Nanobody recognition of a ketosteroid isomerase-like protein

A surface that mixes nonpolar side chains, acidic groups and exposed backbone poses a double problem: a binder must cover the greasy parts while supplying partners for any polar atoms it takes out of water. The site considered here, on a ketosteroid isomerase-like protein from the Terrabacteria group, spreads such a mixture across helix, strands and loops. All structures and binding effects described below are predicted rather than measured.

Target sequence: MAATGPNLIEEFAKYFNSGDLDGLVSLYEGGAAFIPEPGTVLTDAAGLRAALQAFLDTKGTASIVSTTETVNGDLALTHSHWRIDIPGGGVLEHTSAEVTRRQADGTWRYVIDNPFGGAVLG

Starting nanobody: QVQLVESGGGLVQAGGSLRLSCAASGFTLSDYNVAWFRRAPGKEREFVAAIDRFGINTYYADSVKGRFTISRDHAKNTVSLQMNSLRPEDTAVYYCAAADVWIRALVPGGKKKYWGQGTRVTVSA

Folding the sequences together gives this model.
């Protein structure tokens, strides 16, 4: 079941592709760290919303090429090879790094999300 | 006045090299992420390469990876694109853009960015 899985990237892509900012925000714990660019860590709700809106402003269509995950109890480390096709533009393609945590209701939420964090993986 | 100016374009034979420069005046480029885009005749503007404001992370379109290198010089307030092993399909007008948000620097859309006017690169067979 998607709700019990630690890798949230397909849900992220669904909300991204429908332009659903509230849906995107719902994937994160309160106080989750979002890294919108190298050297910047956002932990506040307004910062997260603004950063996610910048991603939506690309007007692109996201797809997921591949993922990996490592689960240890209620925490998981995931990497996602994502791509965004931009209307009239090119293709953005990168690997992320994410940490998710199992919630009391059995669903998972992001604790750390770095959309560009997989650059060292090549 | 606030502006970005590209330079270094020209005519070059296939297999040759060019170095493009993007210079900012009226603002500090080190506060911005910078990307190069290009537009070939009859095509849409496409992403080429980007460098973050710290000069640490770079990103390249697959078509140029291994051949092009983006770098920045904070003292000169410039960003450069070294283009090696040029091919006729690299022929385009090259634009630099500066954005305060990384994901915005990576997309060809013009909103909330500074843009240069472009420099022409022609690669002959």
């Amino acid at each position: 079941m998607a709700a019990t899985g630690p890798n949230l990237i397909e849900e992220f892509a669904k909300y991204f592709n429908s332009g659903d900012l509230d849906g995107l925000v719902s994937l994160y714990e309160g106080g989750a760290a979002f890294i919108p660019e190298p050297g910047t860590v956002l932990t506040d709700a307004a910062g997260l919303r603004a950063a996610l809106q910048a991603f939506l402003d690309t007007k692109g269509t996201a797809s997921i090429v591949s993922t990996t995950e490592t689960v240890n109890g209620d925490l998981a480390l995931t990497h996602s090879h994502w791509r965004i096709d931009i209307p009239g533009g090119g293709v953005l393609e990168h690997t992320s790094a994410e940490v998710t945590r199992r919630q009391a209701d059995g669903t998972w939420r992001y604790v750390i999300d770095n959309p560009f964090g997989g650059a060292v993986l090549g | 006045q606030v502006q970005l100016v590209e330079s270094g374009g020209g005519l070059v034979q296939a297999g040759g090299s060019l170095r493009l420069s993007c210079a900012a005046s009226g603002f500090t480029l080190s506060d911005y992420n910078v990307a190069w885009f290009r537009r070939a005749p009859g095509k849409e503007r496409e992403f080429v390469a980007a460098i973050d404001r710290f000069g640490i992370n770079t990103y390249y379109a697959d078509s140029v990876k291994g051949r092009f290198t983006i770098s920045r010089d904070h003292a000169k307030n410039t960003v450069s694109l070294q283009m090696n092993s040029l091919r006729p399909e690299d022929t385009a007008v090259y634009y630099c853009a500066a954005a305060d948000v990384w994901i915005r620097a990576l997309v060809p859309g013009g909103k909330k960015k500074y843009w240069g006017q472009g420099t022409r690169v022609t690669v002959s067979a």

Residues are numbered sequentially along each chain, not by an antibody scheme. Each design makes substitutions in the baseline, the best nanobody so far.

The first design is Y59H/I103T. The binder's Tyr59, in CDR2, lies against target Leu92, Glu93 and His94 and hydrogen-bonds to the Glu93 backbone; Ile103, in CDR3, rests on the target helix at Ala54, Phe55 and Thr58. Computed binding goes down, and the starting nanobody remains the baseline. No reliable binding geometry emerges. Both replacements are smaller and more polar, so either may give up useful packing.

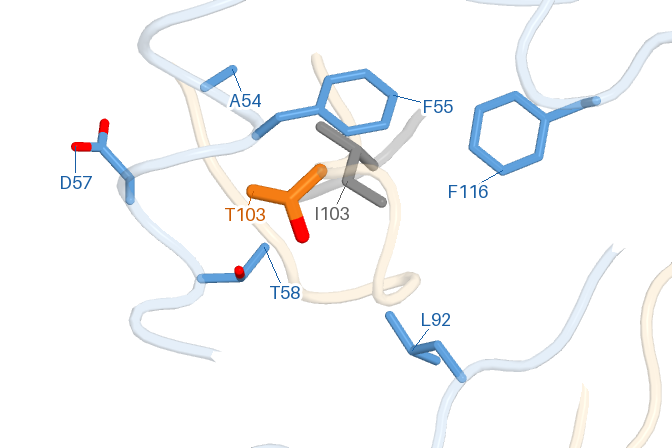
I103T laid onto the earlier pose, with the old side chain gray, the new one orange, and target residues including Ala54, Phe55 and Thr58 blue. The close-ups each come from a single predicted structure, whose polar contacts are dashed; the text follows the consensus of the predictions, so the two can differ.

F54L/I103Y puts an aromatic ring at the same helix-facing position and trims the binder's Phe54, a CDR2 residue that grazes target Pro38 and Gly39. The pair is predicted to weaken binding and is dropped. The complex cannot be modelled with confidence; tyrosine may be too bulky, but its effect is not separable here.

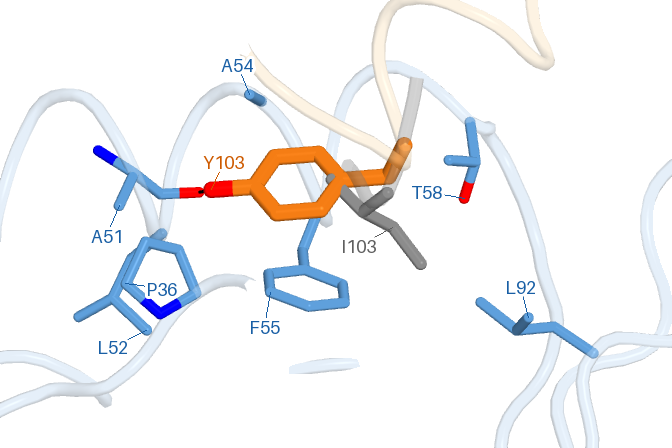
I103Y with target residues including Ala54, Phe55, Thr58 and Leu92.

In N57L/W102H, the binder gives up Asn57 of CDR2, which touches target Pro38, and Trp102 of CDR3, which covers target Glu37 and Phe116 and makes a backbone hydrogen bond to Glu37. The modelled interaction gets weaker, so the baseline stands. The new contacts are uncertain, though histidine plausibly covers less surface than tryptophan.

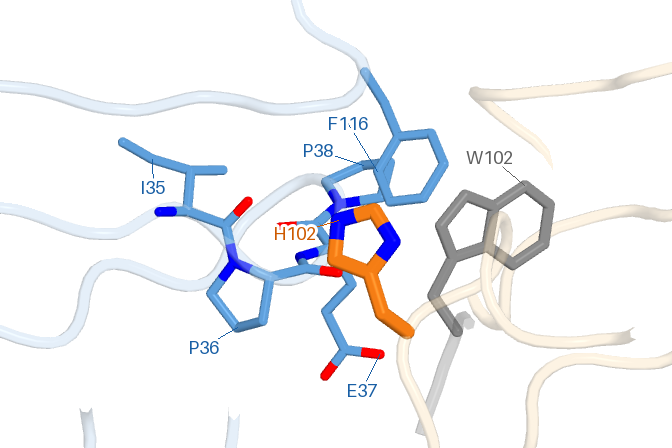
W102H overlaid on the earlier pose, near target Glu37, Pro38 and Phe116.

V107I adds one carbon to a CDR3 valine lying against target Thr58 and Ile86. The substitution is predicted to be harmless, with no clear gain, and is not kept. Isoleucine meets the same two residues, suggesting that the extra carbon fits but finds nothing new.

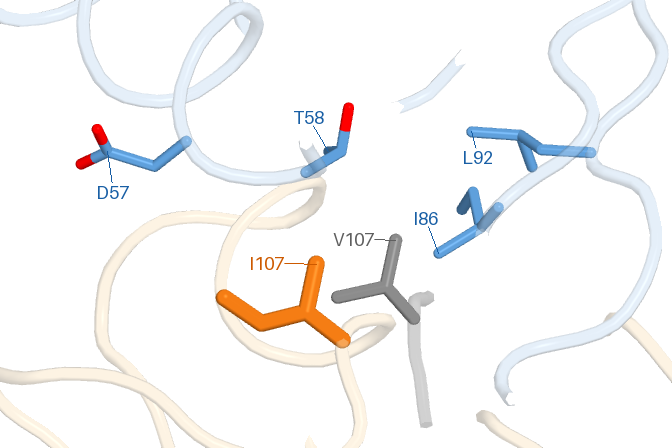
V107I beside target Asp57, Thr58, Ile86 and Leu92.

I103F alone replaces the isoleucine that contacts target Ala54, Phe55 and Thr58. It is predicted to be harmful and is set aside. Without a trustworthy model of the complex, one can only infer that a rigid ring fits poorly here, however hydrophobic it is.

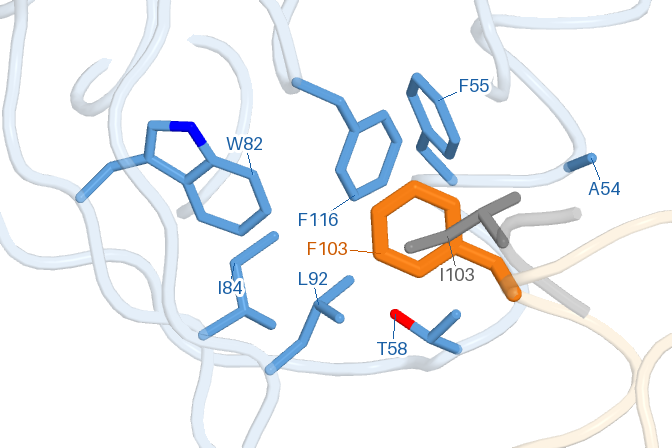
I103F among target residues including Phe55, Trp82, Ile84 and Phe116.

I103M offers those same three helix residues an unbranched side chain in place of isoleucine. Computed binding goes up, and this design becomes the baseline. Met103 keeps all three contacts and also reaches target Leu92, probably because a longer, flexible chain can bridge helix and strand. Elsewhere, the binder's framework Phe47 gains a backbone hydrogen bond with target Gly88, while Trp102 loses its bond to target Glu37 and Val107 its contact with target Ile86.

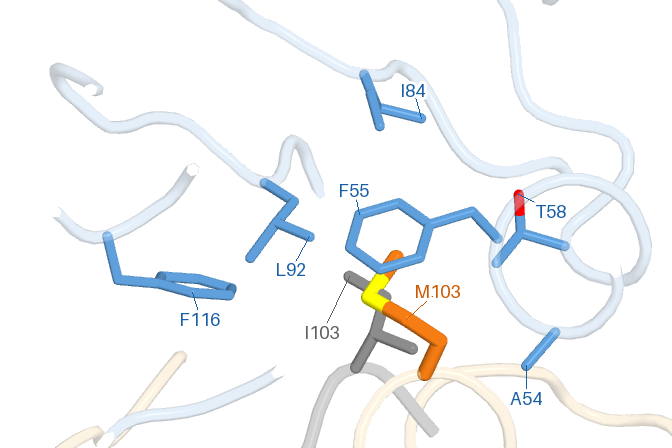
I103M with target residues including Ala54, Phe55, Thr58 and Leu92.

R53Y replaces a CDR2 arginine that forms a salt bridge with target Glu37 and a hydrogen bond with Thr40. The modelled interaction gets much weaker, and arginine stays. Where the tyrosine would sit is unclear, but a neutral ring cannot supply the charge pairing, which likely accounts for the loss.

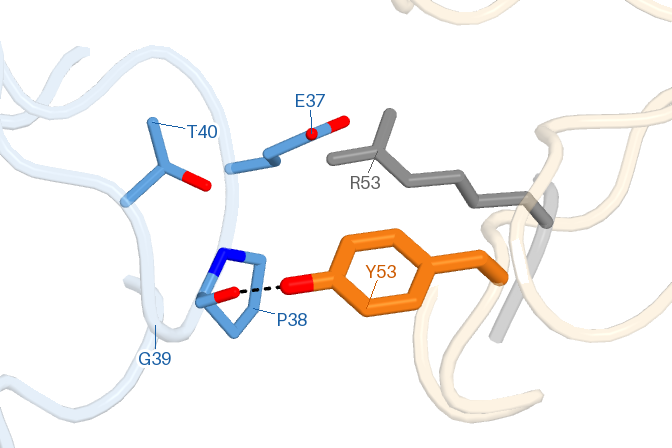
R53Y at the target loop of Glu37, Pro38, Gly39 and Thr40.

D52L/L106W alters the binder's Asp52, in CDR2 at the fringe of target Pro38, and Leu106, in CDR3 against target Ile86 and Leu92. Computed binding falls sharply, and neither substitution is retained. No dependable geometry results. Tryptophan may crowd the strands, or losing aspartate may unsettle CDR2.

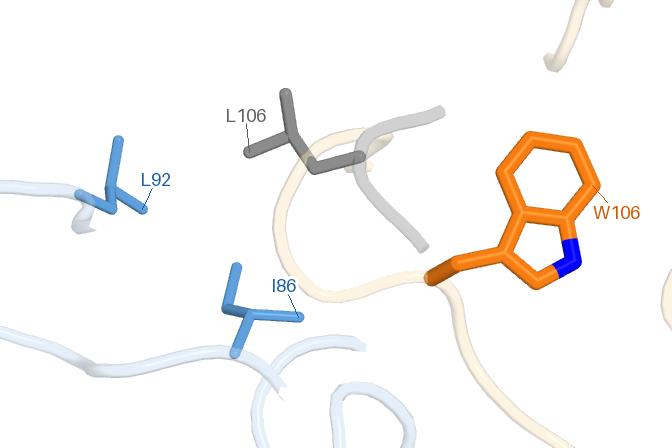
L106W placed on the earlier pose, beside target Ile86 and Leu92.

V101N puts an amide at a CDR3 position where valine only brushes target Ala54. It is predicted to be very harmful, and the baseline is unchanged. The binder's placement becomes uncertain, and so slight an original contact does not explain the loss.

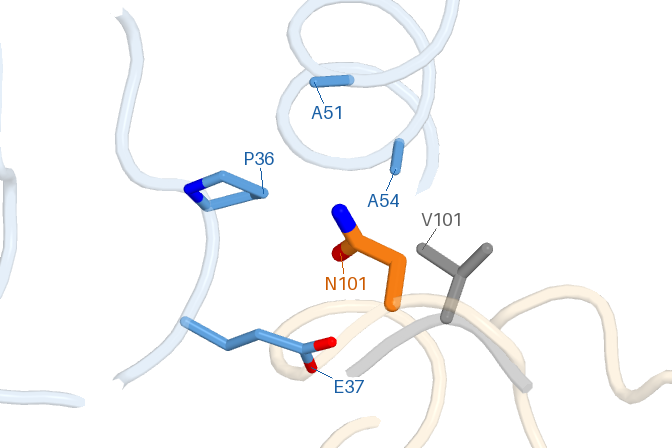
V101N near target Pro36, Glu37, Ala51 and Ala54.

F54L/V101N combines that substitution with a change to the binder's Phe54, which in the current baseline leans on target Gly39 and Leu121. This pair is predicted to strengthen binding greatly, and both substitutions enter the baseline. Leu54 settles on target Pro38, while Asn101 merely skims target Glu37 and Ala54. The binder's Ile56, Tyr59 and Arg104 gain contacts with target Pro38, Ile86 and Ala54, respectively, and Phe47 lets go of target Gly88 and Gly89. Since V101N alone fares badly, leucine makes the difference in this background, perhaps by letting CDR2 seat around the proline. Its benefit may depend on context, because it does not rescue I103Y.

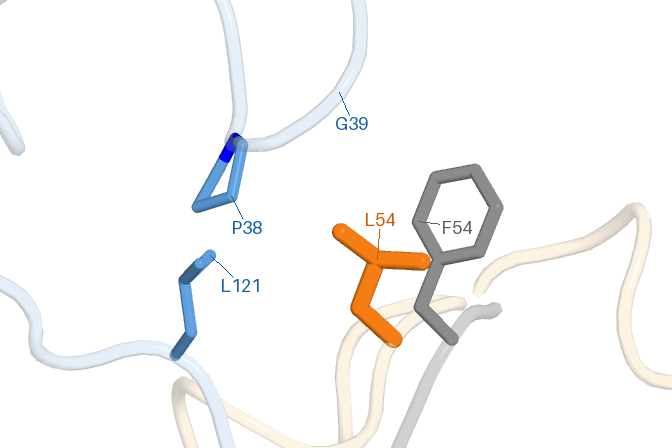
F54L with target Pro38, Gly39 and Leu121.

L54I/K112N moves the branch point of the side chain resting on target Pro38 and replaces a CDR3 lysine with no persistent target contact. Computed binding goes down, so the pair is discarded. Ile54 still touches Pro38, but the binder's Ile56 loses that contact and Arg104 loses a salt bridge to target Asp57. Branching nearer the backbone may shift CDR2, although K112N could also contribute.

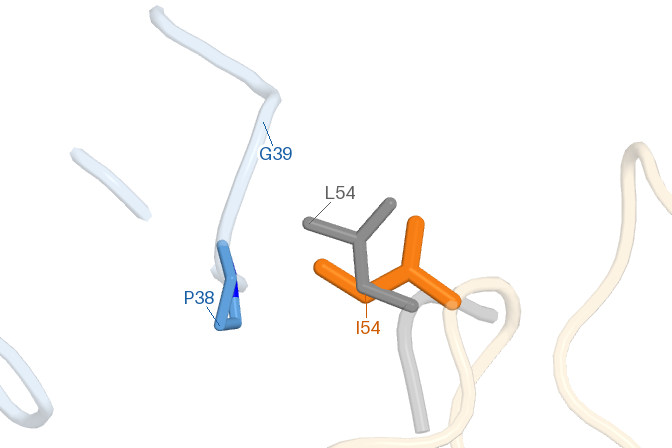
L54I next to target Pro38 and Gly39.

I56A/D100P shortens the CDR2 isoleucine lying on target Pro38 and replaces a CDR3 aspartate at the edge of target Glu37. The modelled interaction gets far weaker, leaving the baseline in place. Ala56 has no lasting target contact, and Pro100 remains marginal to Glu37. Lost packing and a proline-constrained CDR3 are both plausible causes.

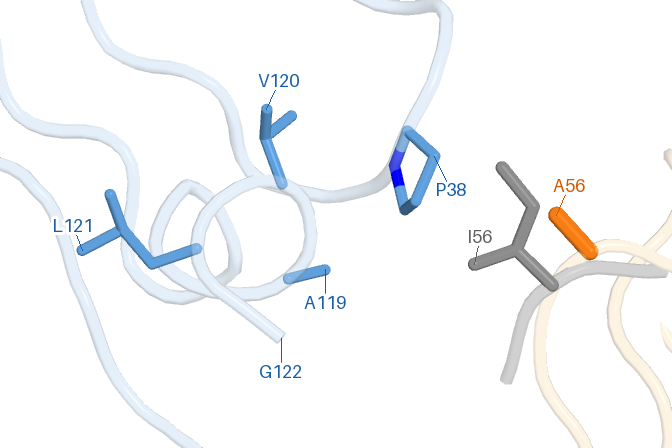
I56A with target residues including Pro38, Ala119 and Leu121.

N57L/D100K changes the binder's Asn57, now against target His94, together with the same Asp100 near target Glu37. Computed binding goes up substantially, making this the new baseline. Leu57 spans target Pro38 and Phe116, Lys100 only grazes Glu37, and the binder's Arg53 gains a hydrogen bond to the target's Gly39 backbone. Leucine probably suits the nonpolar patch, while lysine may ease repulsion from the glutamate. Neither is tested alone, and N57L brings no net gain in its earlier pairing with W102H.

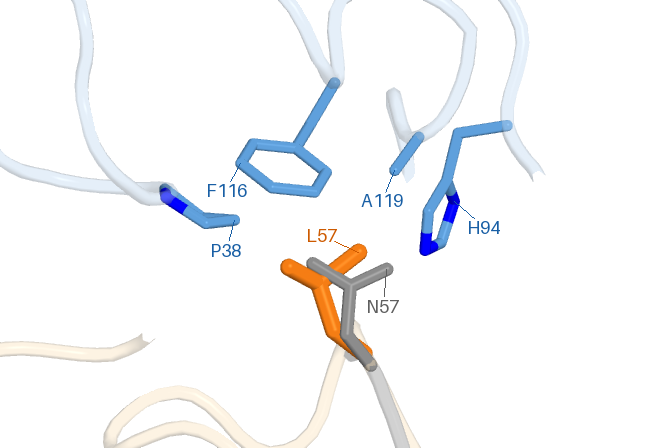
N57L among target Pro38, His94, Phe116 and Ala119.

N33Q/I56W enlarges two binder residues: Asn33 of CDR1, hydrogen-bonded to target Glu37, and Ile56, now touching target Pro38, Ala119 and Leu121. The combination is predicted to weaken binding and is not adopted. Gln33 loses the hydrogen bond, and Trp56 exchanges Ala119 for Gly122. Although the binder's Phe47 regains its bond to target Gly88, Arg53 loses its salt bridge, and Tyr59 loses both its contact with target Ile86 and a hydrogen bond to the Gly90 backbone. Added bulk at either position may displace the polar network around Glu37.

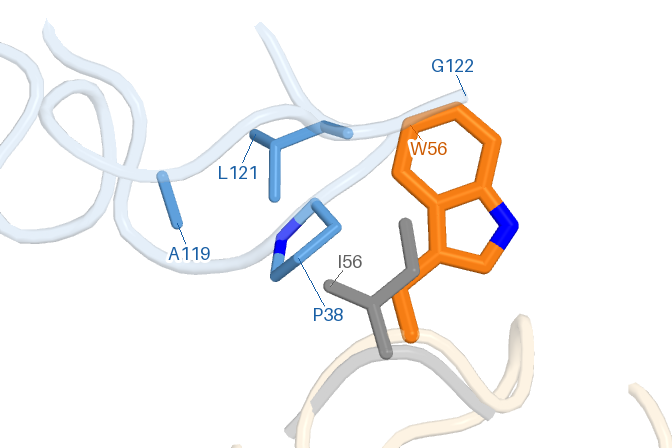
I56W with target Pro38, Ala119, Leu121 and Gly122.

M103I/V107Q restores isoleucine where methionine meets target Ala54, Phe55, Thr58 and Leu92, and puts glutamine where valine touches Thr58. Computed binding drops steeply, and the baseline holds. Ile103 reaches only Ala54 and Phe55, while Gln107 stays on Thr58. The binder's Asp52 gains contact with target Pro38, but Ile56 leaves target Leu121, and Tyr59 again loses its Ile86 contact and Gly90 hydrogen bond. Isoleucine's shorter reach fits the earlier preference for methionine, though partly burying an amide may add to the cost.

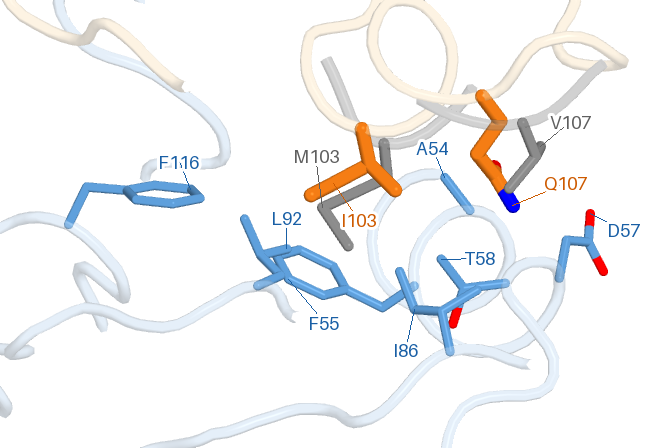
M103I/V107Q with target residues including Ala54, Phe55, Thr58, Ile86 and Leu92.

The best design overall is F54L/N57L/D100K/V101N/I103M. Its interface is modelled with confidence, and its predicted binding is far stronger than that of the starting nanobody.

Final sequence: QVQLVESGGGLVQAGGSLRLSCAASGFTLSDYNVAWFRRAPGKEREFVAAIDRLGILTYYADSVKGRFTISRDHAKNTVSLQMNSLRPEDTAVYYCAAAKNWMRALVPGGKKKYWGQGTRVTVSA

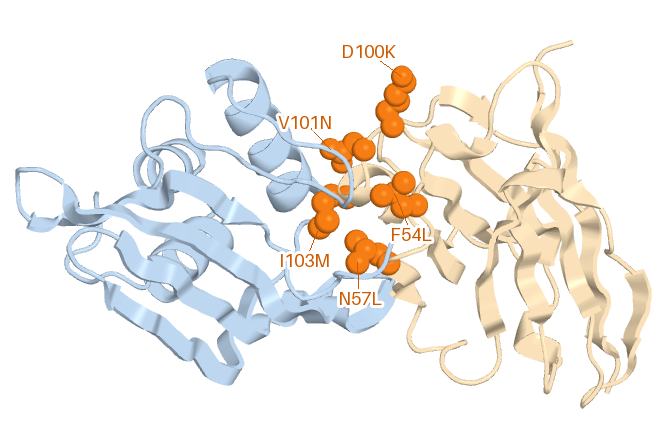
The whole final complex, with the target pale blue, the binder pale orange, and side chains that differ from the start as orange spheres.

The predictions favor a binder that satisfies the target's Glu37 and surrounds it with closely fitted nonpolar packing. Arg53 provides the countercharge, while Asn33 and the Trp102 backbone provide hydrogen bonds. The binder's medium-sized aliphatic Leu54, Ile56 and Leu57 gather around target Pro38, with Leu57 and Trp102 also covering Phe116. Binder position 103 is best served, among the residues tried, by flexible methionine, which reaches from the helix to target Leu92. The binder's Tyr59 and Leu106 cover the strands, valine or isoleucine at 107 meets target Thr58, and Arg104 pairs with target Asp57.

The predictions disfavor an aromatic ring at binder position 103 and replacing the charged Arg53 with tyrosine. Less certainly, because the evidence comes from paired substitutions, they argue against lengthening Asn33, shrinking Tyr59 or Trp102, enlarging Leu106, or greatly resizing Ile56. Asn101 is supported only alongside Leu54, and Lys100 only alongside Leu57.